Researcher: An arginine on a helix, ringed by residues from both antibody chains, marks this site on a bacterial HicA family toxin from a type II toxin-antitoxin system.

The target sequence is: MTAGYLRNVAFRDALALAAAFGFKVDRIEGSHHILKHEDVAEFLNMQDVRGEAKPYQLRQFLRLVKRYDLRLRDKS

The starting antibody Fv, numbered sequentially along each chain, is: VH: EVQLVQSGAEVKKPGASVKVSCKASGYNFLIAYIHWVRQAPGQGLEWIGGIVAKRRRIIYRRKFQGRVTMTADTSTSTVYMELSSLRSEDTAVYYCARDQTLTPAYWGQGTLVTVSS VL: DVQVTQSPSSLSASVGDRVTITCRSSQSLFEGDDPFNLSWYLHKPGKAPQLLIYETSNRASGVPDRFSGSGSGTDFTLTISSLQPEDFATYYCMQDKEDPWTFGQGTKVEIK

This is the structural model for those sequences.
Amino acid sequence: MTAGYLRNVAFRDALALAAAFGFKVDRIEGSHHILKHEDVAEFLNMQDVRGEAKPYQLRQFLRLVKRYDLRLRDKS
Amino acid sequence: EVQLVQSGAEVKKPGASVKVSCKASGYNFLIAYIHWVRQAPGQGLEWIGGIVAKRRRIIYRRKFQGRVTMTADTSTSTVYMELSSLRSEDTAVYYCARDQTLTPAYWGQGTLVTVSS
Amino acid sequence: DVQVTQSPSSLSASVGDRVTITCRSSQSLFEGDDPFNLSWYLHKPGKAPQLLIYETSNRASGVPDRFSGSGSGTDFTLTISSLQPEDFATYYCMQDKEDPWTFGQGTKVEIK
């Protein structure tokens, strides 16, 4: 996965993907959306940069998914 | 403040088992990622595995698969590592460690386990 | 398994010296351009390991600025700009990109 591949991800899509894994917005500080998952000790920061997500923050999200073995949220 | 306090030194004979405890304080124990790492005399650091209590996520290094068991007691905020079928090469100081920013940052004081006949 | 190999295995130095320790990985430790998966520890006998550097170049809380880290893909460096008496210890790099997590064999820094 290249850095260029992650540079064009819409912020709304990044939030939707994080939400699909169970992250919820804990608070918003300016352009920063601070997300929390009930099973993850770390907070996840997602910043809206002119409608796009930052590649670093997407990679941190993916790193949390791998470390905590997170799964897509069940739509019960 | 995060603190990890381990049980005291143990002396064991070959073939026995040892169970080391690691009591965590100062944060949310259920979702913390706790690692176990050891150092044999004259050797470097060796990762054994890790546990997240709430999800019962447990990972063992393949070398230890079948001999190591990690458990957690949520009522006492304590994780345990049990190593069975002990050999002299299992003599080591055993550490627990907790992640910060996805990196082991908070370490217990270590527990010396000596295996001798 | 990802292997990380340190150089040198030991060195002798005096207080005030600049010390450089290298760590080479058998595969890239980056996630794309992000240097997530390499950290450095200081370890003294009878003490717990102490995290010095995480994500290649970030100093952990309370770590003096004489410690710095850098690296690219597979080649990483810990630098101590002016060695202090408390810095005589064994240093380890660690990778956490792939299970199992692995440490370098250690670099012992001894007083000259």

Modeller: That residue is target Arg67. All the structures and binding outcomes here are predicted rather than measured. Each candidate is compared with the parent sequence, meaning the best design so far.

Researcher: Do VH Lys54Arg, Arg57Lys and Thr101Asn together loosen the hold on the target?

Modeller: No, the predicted hold is about the same, and the parent sequence stays. In CDR-H2, Arg54 preserves the salt bridge to target Asp39, while Lys57 loses the one to Asp69 but hydrogen-bonds to the backbone of target Lys66 and Arg67. In CDR-H3, Asn101 only grazes target Glu42, as threonine does.

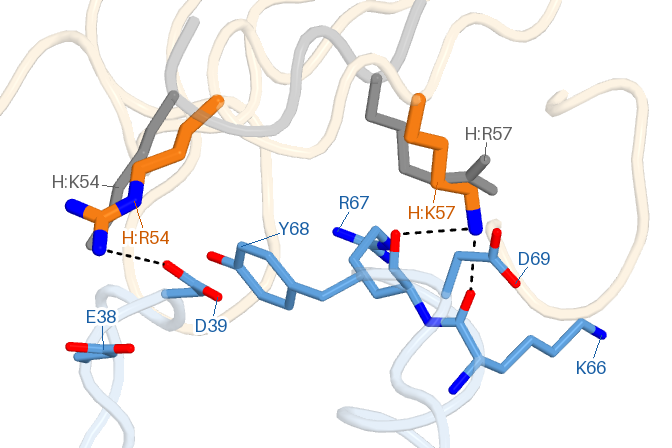
VH Arg57Lys and Lys54Arg, with old side chains gray, new ones orange, and target residues including Asp39, Arg67 and Asp69 blue. In every panel, a dashed line is a polar contact in that particular model; some don't hold up in repeat predictions, and the text doesn't count them.

Researcher: Is the candidate with VH Leu102Tyr and VL Glu98Asp a stronger or weaker binder?

Modeller: Weaker, by prediction. VH Leu102 nestles against target Glu42, Arg63, Leu64 and Arg67. Tyrosine reaches target Gln60 but gives up the Arg67 packing and a backbone hydrogen bond to Glu42. VL Asp98 keeps the salt bridge to target Lys66, so the bulky ring is the likelier cause.

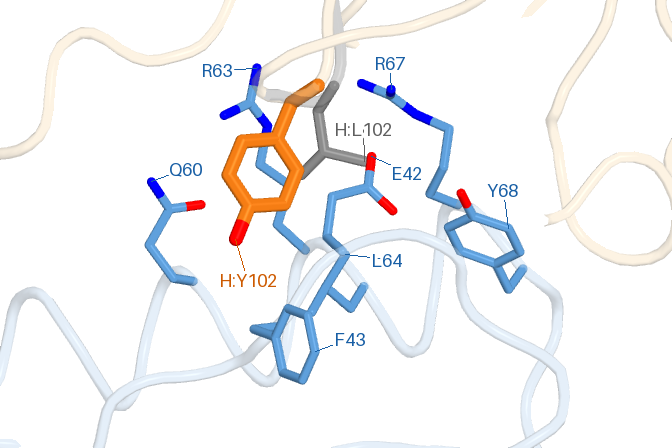
VH Leu102Tyr beside target Glu42, Gln60, Arg63, Leu64 and Arg67.

Researcher: What affinity change is expected from VH Tyr33Gly, Arg55Tyr and Arg57Lys?

Modeller: A large decrease, with no reliable placement of the antibody. Glycine removes a ring resting on target Arg67, and tyrosine cannot reproduce VH Arg55's salt bridge to target Asp39. Either loss could matter.

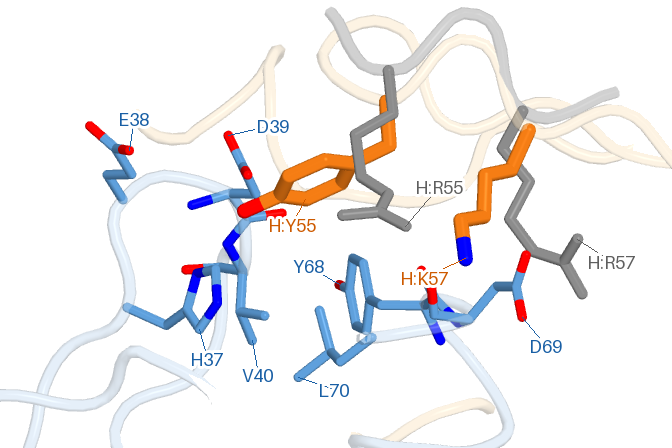
VH Arg55Tyr and Arg57Lys, overlaid on the parent pose near target Asp39, Tyr68 and Asp69.

Researcher: Where does VH Ala32Tyr stand relative to the parent sequence?

Modeller: Ahead in predicted binding, so it is carried forward. This CDR-H1 alanine makes no lasting contact, whereas tyrosine reaches target Ala41. Its neighbour VH Tyr33 also gains packing on target Tyr68 and a hydrogen bond to the Arg67 backbone, suggesting that the larger side chain helps seat the loop.

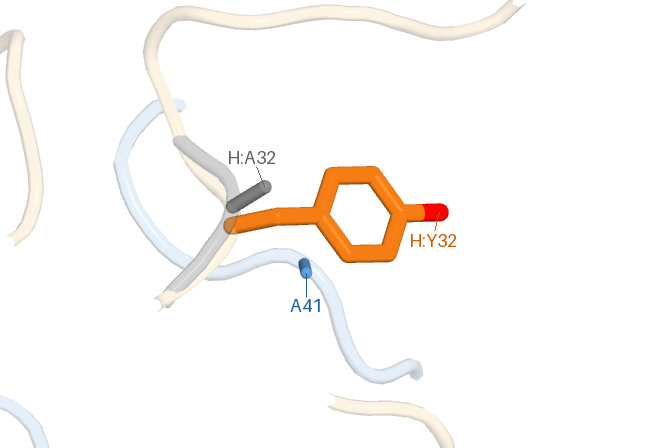
VH Ala32Tyr beside target Ala41.

Researcher: Do VH Tyr32Trp and VL Phe36Leu reduce the hold?

Modeller: Yes, the predicted hold falls sharply, and the pose is uncertain. VL Phe36, in CDR-L1, lies across target Tyr56, Arg59, Gln60 and Arg63. Leucine may cover that helical surface poorly, or tryptophan may fit badly by target Ala41.

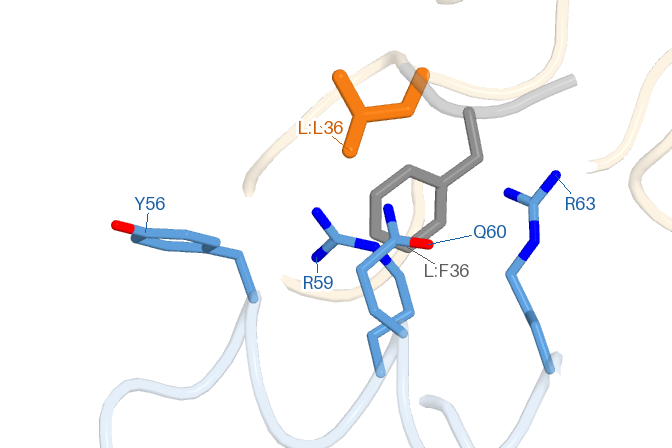
VL Phe36Leu with target Tyr56, Arg59, Gln60 and Arg63.

Researcher: Is binding stronger or weaker with VL Glu31Met, Gly32Leu and Asp34Gln?

Modeller: Much weaker in the prediction, which settles on no dependable complex. In the parent sequence, VL Glu31 and Gly32 only brush target Arg59, while Asp34 forms a salt bridge with it and touches target Tyr56. Removing two negative charges beside an arginine plausibly hurts, as might losing glycine's flexibility.

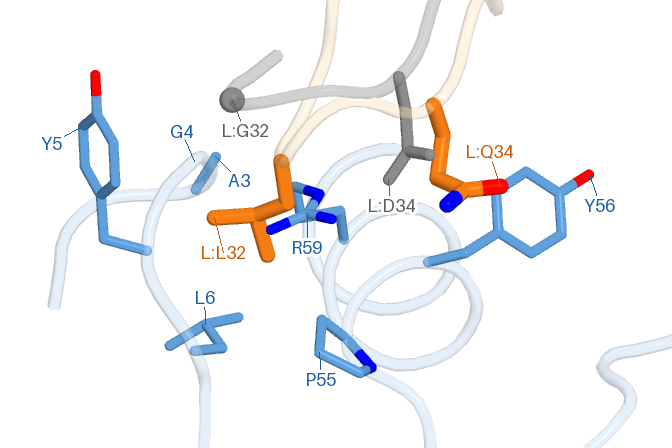
VL Asp34Gln and Gly32Leu, overlaid on the parent pose near target Tyr56 and Arg59.

Researcher: How is affinity expected to change with VH Tyr32Leu and Arg57Lys?

Modeller: A steep drop is predicted, without a trustworthy pose. The mutations replace the ring on target Ala41 and the arginine against target Asp69. Since VH Arg57Lys also appears in a candidate that holds level, suspicion falls more on the lost tyrosine.

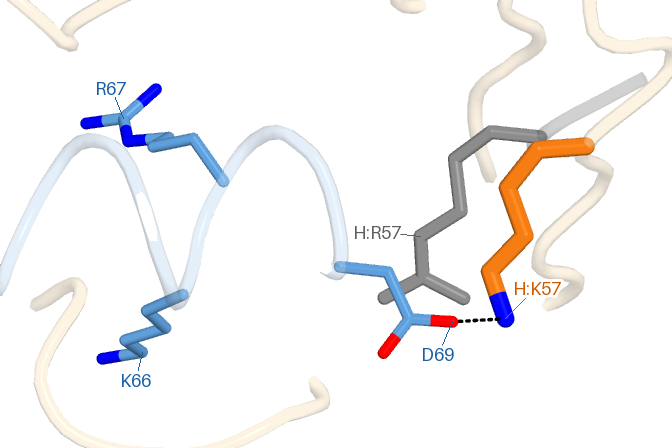
VH Arg57Lys with target Lys66, Arg67 and Asp69.

Researcher: Where do VH Ile31Tyr and Arg57Glu with VL Asp34Glu place the binder?

Modeller: Far behind in predicted binding, with its position unresolved. VH Ile31 fits against the target loop of Asp39, Val40 and Ala41, where tyrosine may be too large. VH Glu57 would bring a like charge near target Asp69, and VL Glu34 lengthens the acid paired with target Arg59. Their effects cannot be separated.

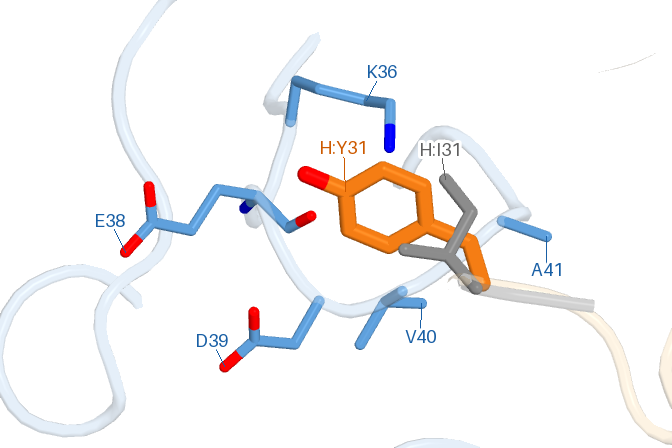
VH Ile31Tyr, overlaid on the parent pose by target Asp39, Val40 and Ala41.

Researcher: Is the hold reduced by VH Ile31Met and Tyr33Glu with VL Glu98Trp?

Modeller: Yes, greatly, as modelled, and no credible pose emerges. Glutamate removes the ring lying against target Arg67 and Tyr68, and methionine replaces a branched side chain on the target loop. VL Glu98 hardly reaches target Lys66 in this parent sequence, so the VH mutations seem likelier causes.

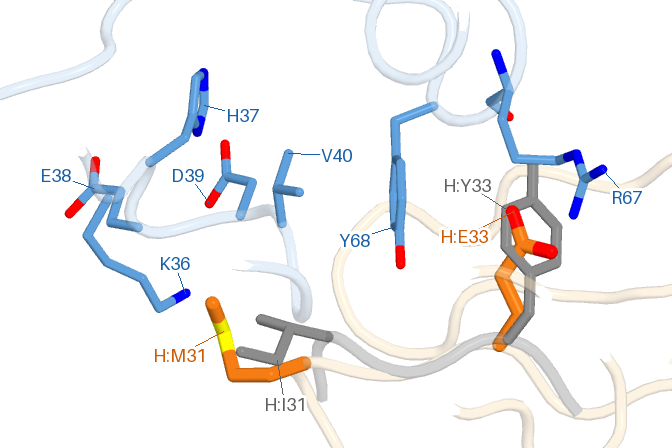
VH Ile31Met and Tyr33Glu, overlaid on the parent pose near target Asp39, Val40, Arg67 and Tyr68.

Researcher: Do VL Gly32Tyr and Trp101Tyr make a stronger or weaker binder?

Modeller: A far weaker one, by prediction. VL Tyr32 adds packing on target Arg59 and Leu62, but in CDR-L3 the tryptophan's packing on target Arg67 gives way to a hydrogen bond. A broad aromatic face may suit that arginine better, or CDR-L1 may need its glycine.

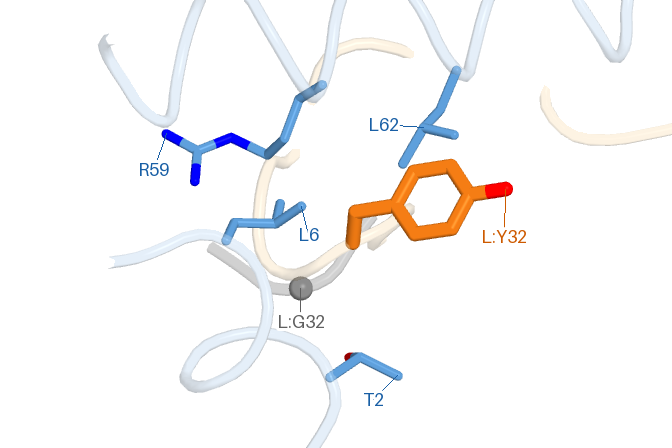
VL Gly32Tyr near target Arg59 and Leu62, with the parent overlaid on the candidate's pose.

Researcher: What is the expected affinity change for VH Leu102Tyr with VL Phe36Gln?

Modeller: A large decrease. Glutamine keeps none of phenylalanine's steady contacts on the target helix, and VH Tyr102 packs but lacks leucine's backbone hydrogen bonds. The salt bridges from VL Glu55 to target Arg63 and from VL Asp96 to target Arg67 also disappear.

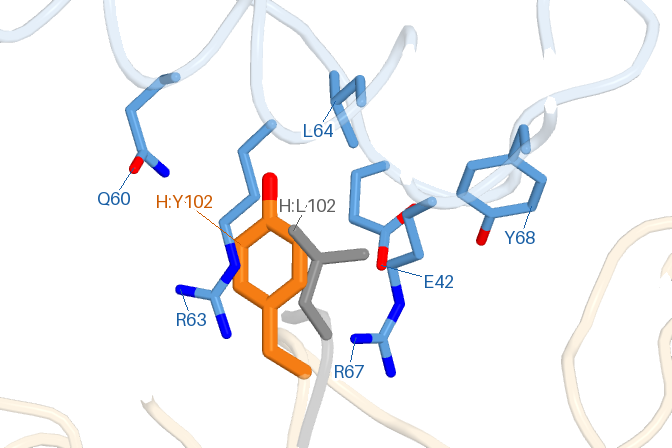
VH Leu102Tyr among target Glu42, Arg63, Leu64 and Arg67.

Researcher: Where does VH Thr101Asn with VL Asn37Phe stand?

Modeller: Ahead in predicted binding, and both mutations join the parent sequence. VL Phe37 lies against target Arg63, which asparagine only skims, and VL Glu31 gains packing on target Arg59, although VL Asp96 loses its salt bridge to Arg63. VH Asn101 makes only glancing contact, so the ring is the likelier contributor, though no candidate isolates it.

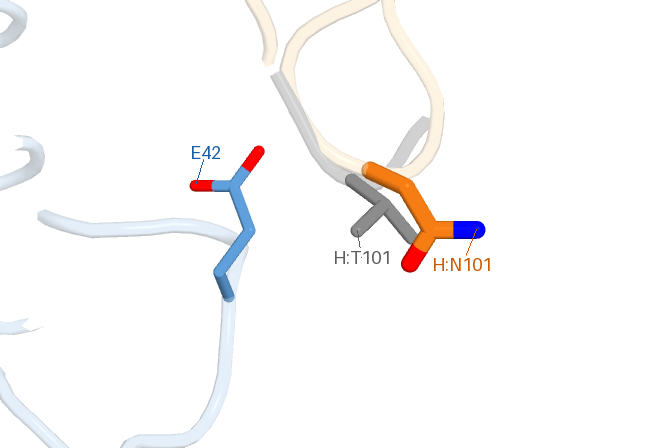
VH Thr101Asn beside target Glu42.

Researcher: Does VH Arg55Tyr alone weaken the hold?

Modeller: Yes, severely in the prediction, leaving no convincing pose. VH Arg55 forms a salt bridge with target Asp39, rests on Leu70 and hydrogen-bonds to the backbone of Tyr68 and Asp69. Tyrosine has neither the charge nor the several hydrogen-bond donors that this arrangement appears to need.

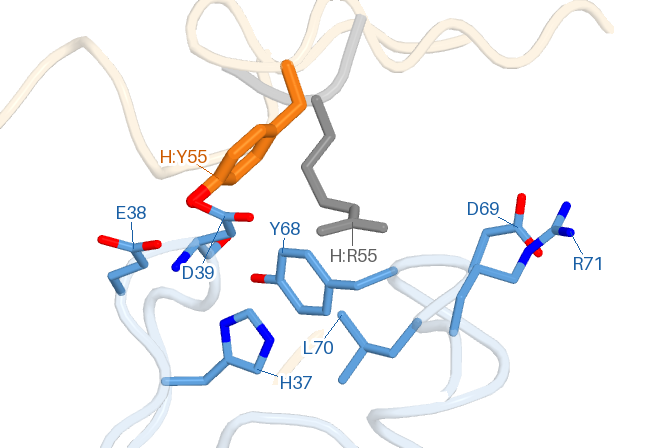
VH Arg55Tyr, overlaid on the parent pose among target Asp39, Tyr68, Asp69 and Leu70.

Researcher: Is the candidate with VH Tyr33Phe, VH Ile58Thr and VL Phe37Tyr stronger or weaker?

Modeller: Stronger, as computed, and it becomes the parent sequence. VH Phe33 loses tyrosine's hydrogen bond but still covers target Arg67 and Tyr68. VL Tyr37 stays on target Arg63, and VH position 58 still makes no stable contact. VH Ile31 gains backbone hydrogen bonds to target Ala41 and Tyr68, and VH Val52 meets Tyr68. That suggests a closer fit, which no single mutation can be credited with.

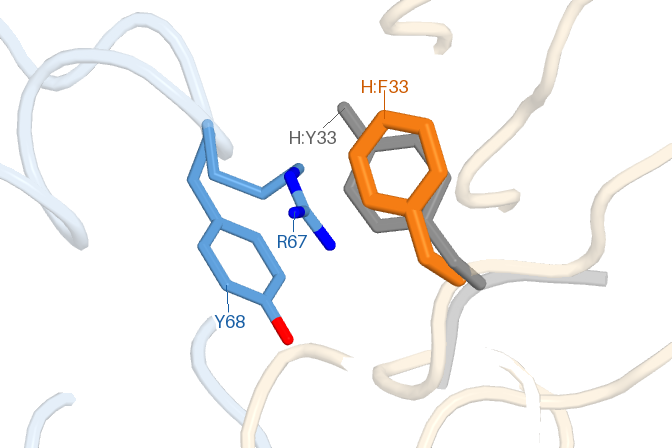
VH Tyr33Phe with target Arg67 and Tyr68.

Researcher: What should VH Arg55Phe do to affinity?

Modeller: A large decrease is predicted. Phenylalanine scarcely reaches target Asp39 and loses arginine's salt bridge and hydrogen bonds, while VH Phe33 comes off target Tyr68. As with tyrosine, a ring seems unable to replace this polar network.

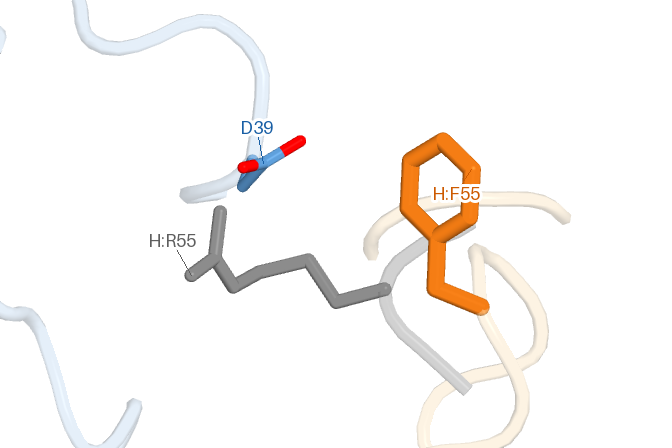
VH Arg55Phe near target Asp39, with the parent overlaid on the candidate's pose.

Researcher: Where does the candidate with VH Ile31Tyr, VH Leu102Asp and VL Glu55Ser stand?

Modeller: Far behind in predicted binding, with a shifted pose. VH Tyr31 keeps only the contact with target Asp39. VH Asp102 gains a salt bridge to target Arg67 but sacrifices leucine's packing, and VL Ser55 loses the salt bridge to target Arg63. The new charge pair apparently cannot repay those losses.

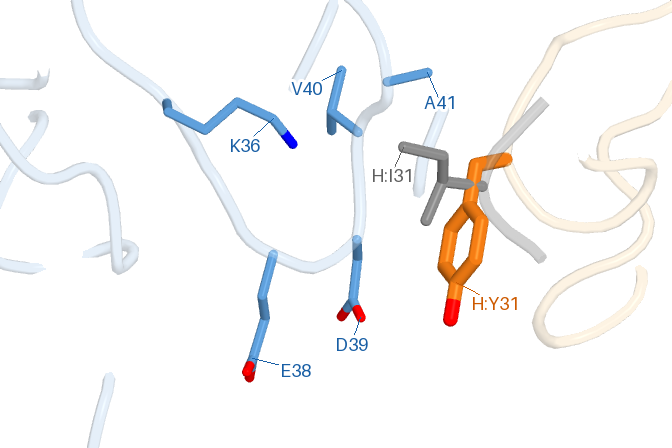
VH Ile31Tyr beside target Asp39, Val40 and Ala41.

Researcher: Which design is best overall?

Modeller: The one carrying VH Ala32Tyr, Tyr33Phe, Ile58Thr and Thr101Asn with VL Asn37Tyr. It is predicted to bind far better than the start, with a confidently modelled interface.

Its sequence is: VH: EVQLVQSGAEVKKPGASVKVSCKASGYNFLIYFIHWVRQAPGQGLEWIGGIVAKRRRTIYRRKFQGRVTMTADTSTSTVYMELSSLRSEDTAVYYCARDQNLTPAYWGQGTLVTVSS VL: DVQVTQSPSSLSASVGDRVTITCRSSQSLFEGDDPFYLSWYLHKPGKAPQLLIYETSNRASGVPDRFSGSGSGTDFTLTISSLQPEDFATYYCMQDKEDPWTFGQGTKVEIK

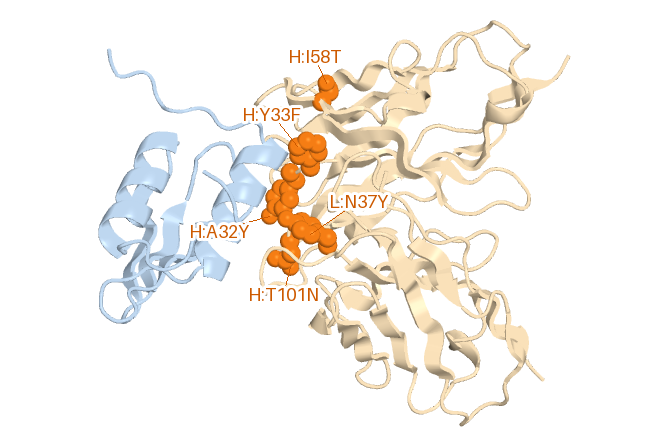
The whole final complex, with the target pale blue, the binder pale orange and side chains that differ from the start as orange spheres.

Researcher: What does this target want from a binder?

Modeller: The predictions favor rings and hydrophobic side chains against the target's helical arginines: VL Phe36 across Arg59 and Arg63, VL Tyr37 on Arg63, and VH Phe33, VH Leu102 and VL Trp101 around Arg67. Acids complement that packing, with VL Asp34, VL Glu55 and VH Asp99 pairing with target Arg59, Arg63 and Arg67 respectively.

On the target's loops, they favor VH Ile31 and Tyr32 by Ala41, and VH Arg55 linking Asp39 to the backbone of Tyr68 and Asp69. VH Tyr32 and Arg55 have the clearest support, since single mutations isolate them.

The predictions argue against aromatic replacements for VH Arg55. Less certainly, because the mutations come in groups, they disfavor tyrosine at VH 31, tyrosine or aspartate at VH 102, removing the rings at VH 33 or VL 36, and stripping the acids from CDR-L1.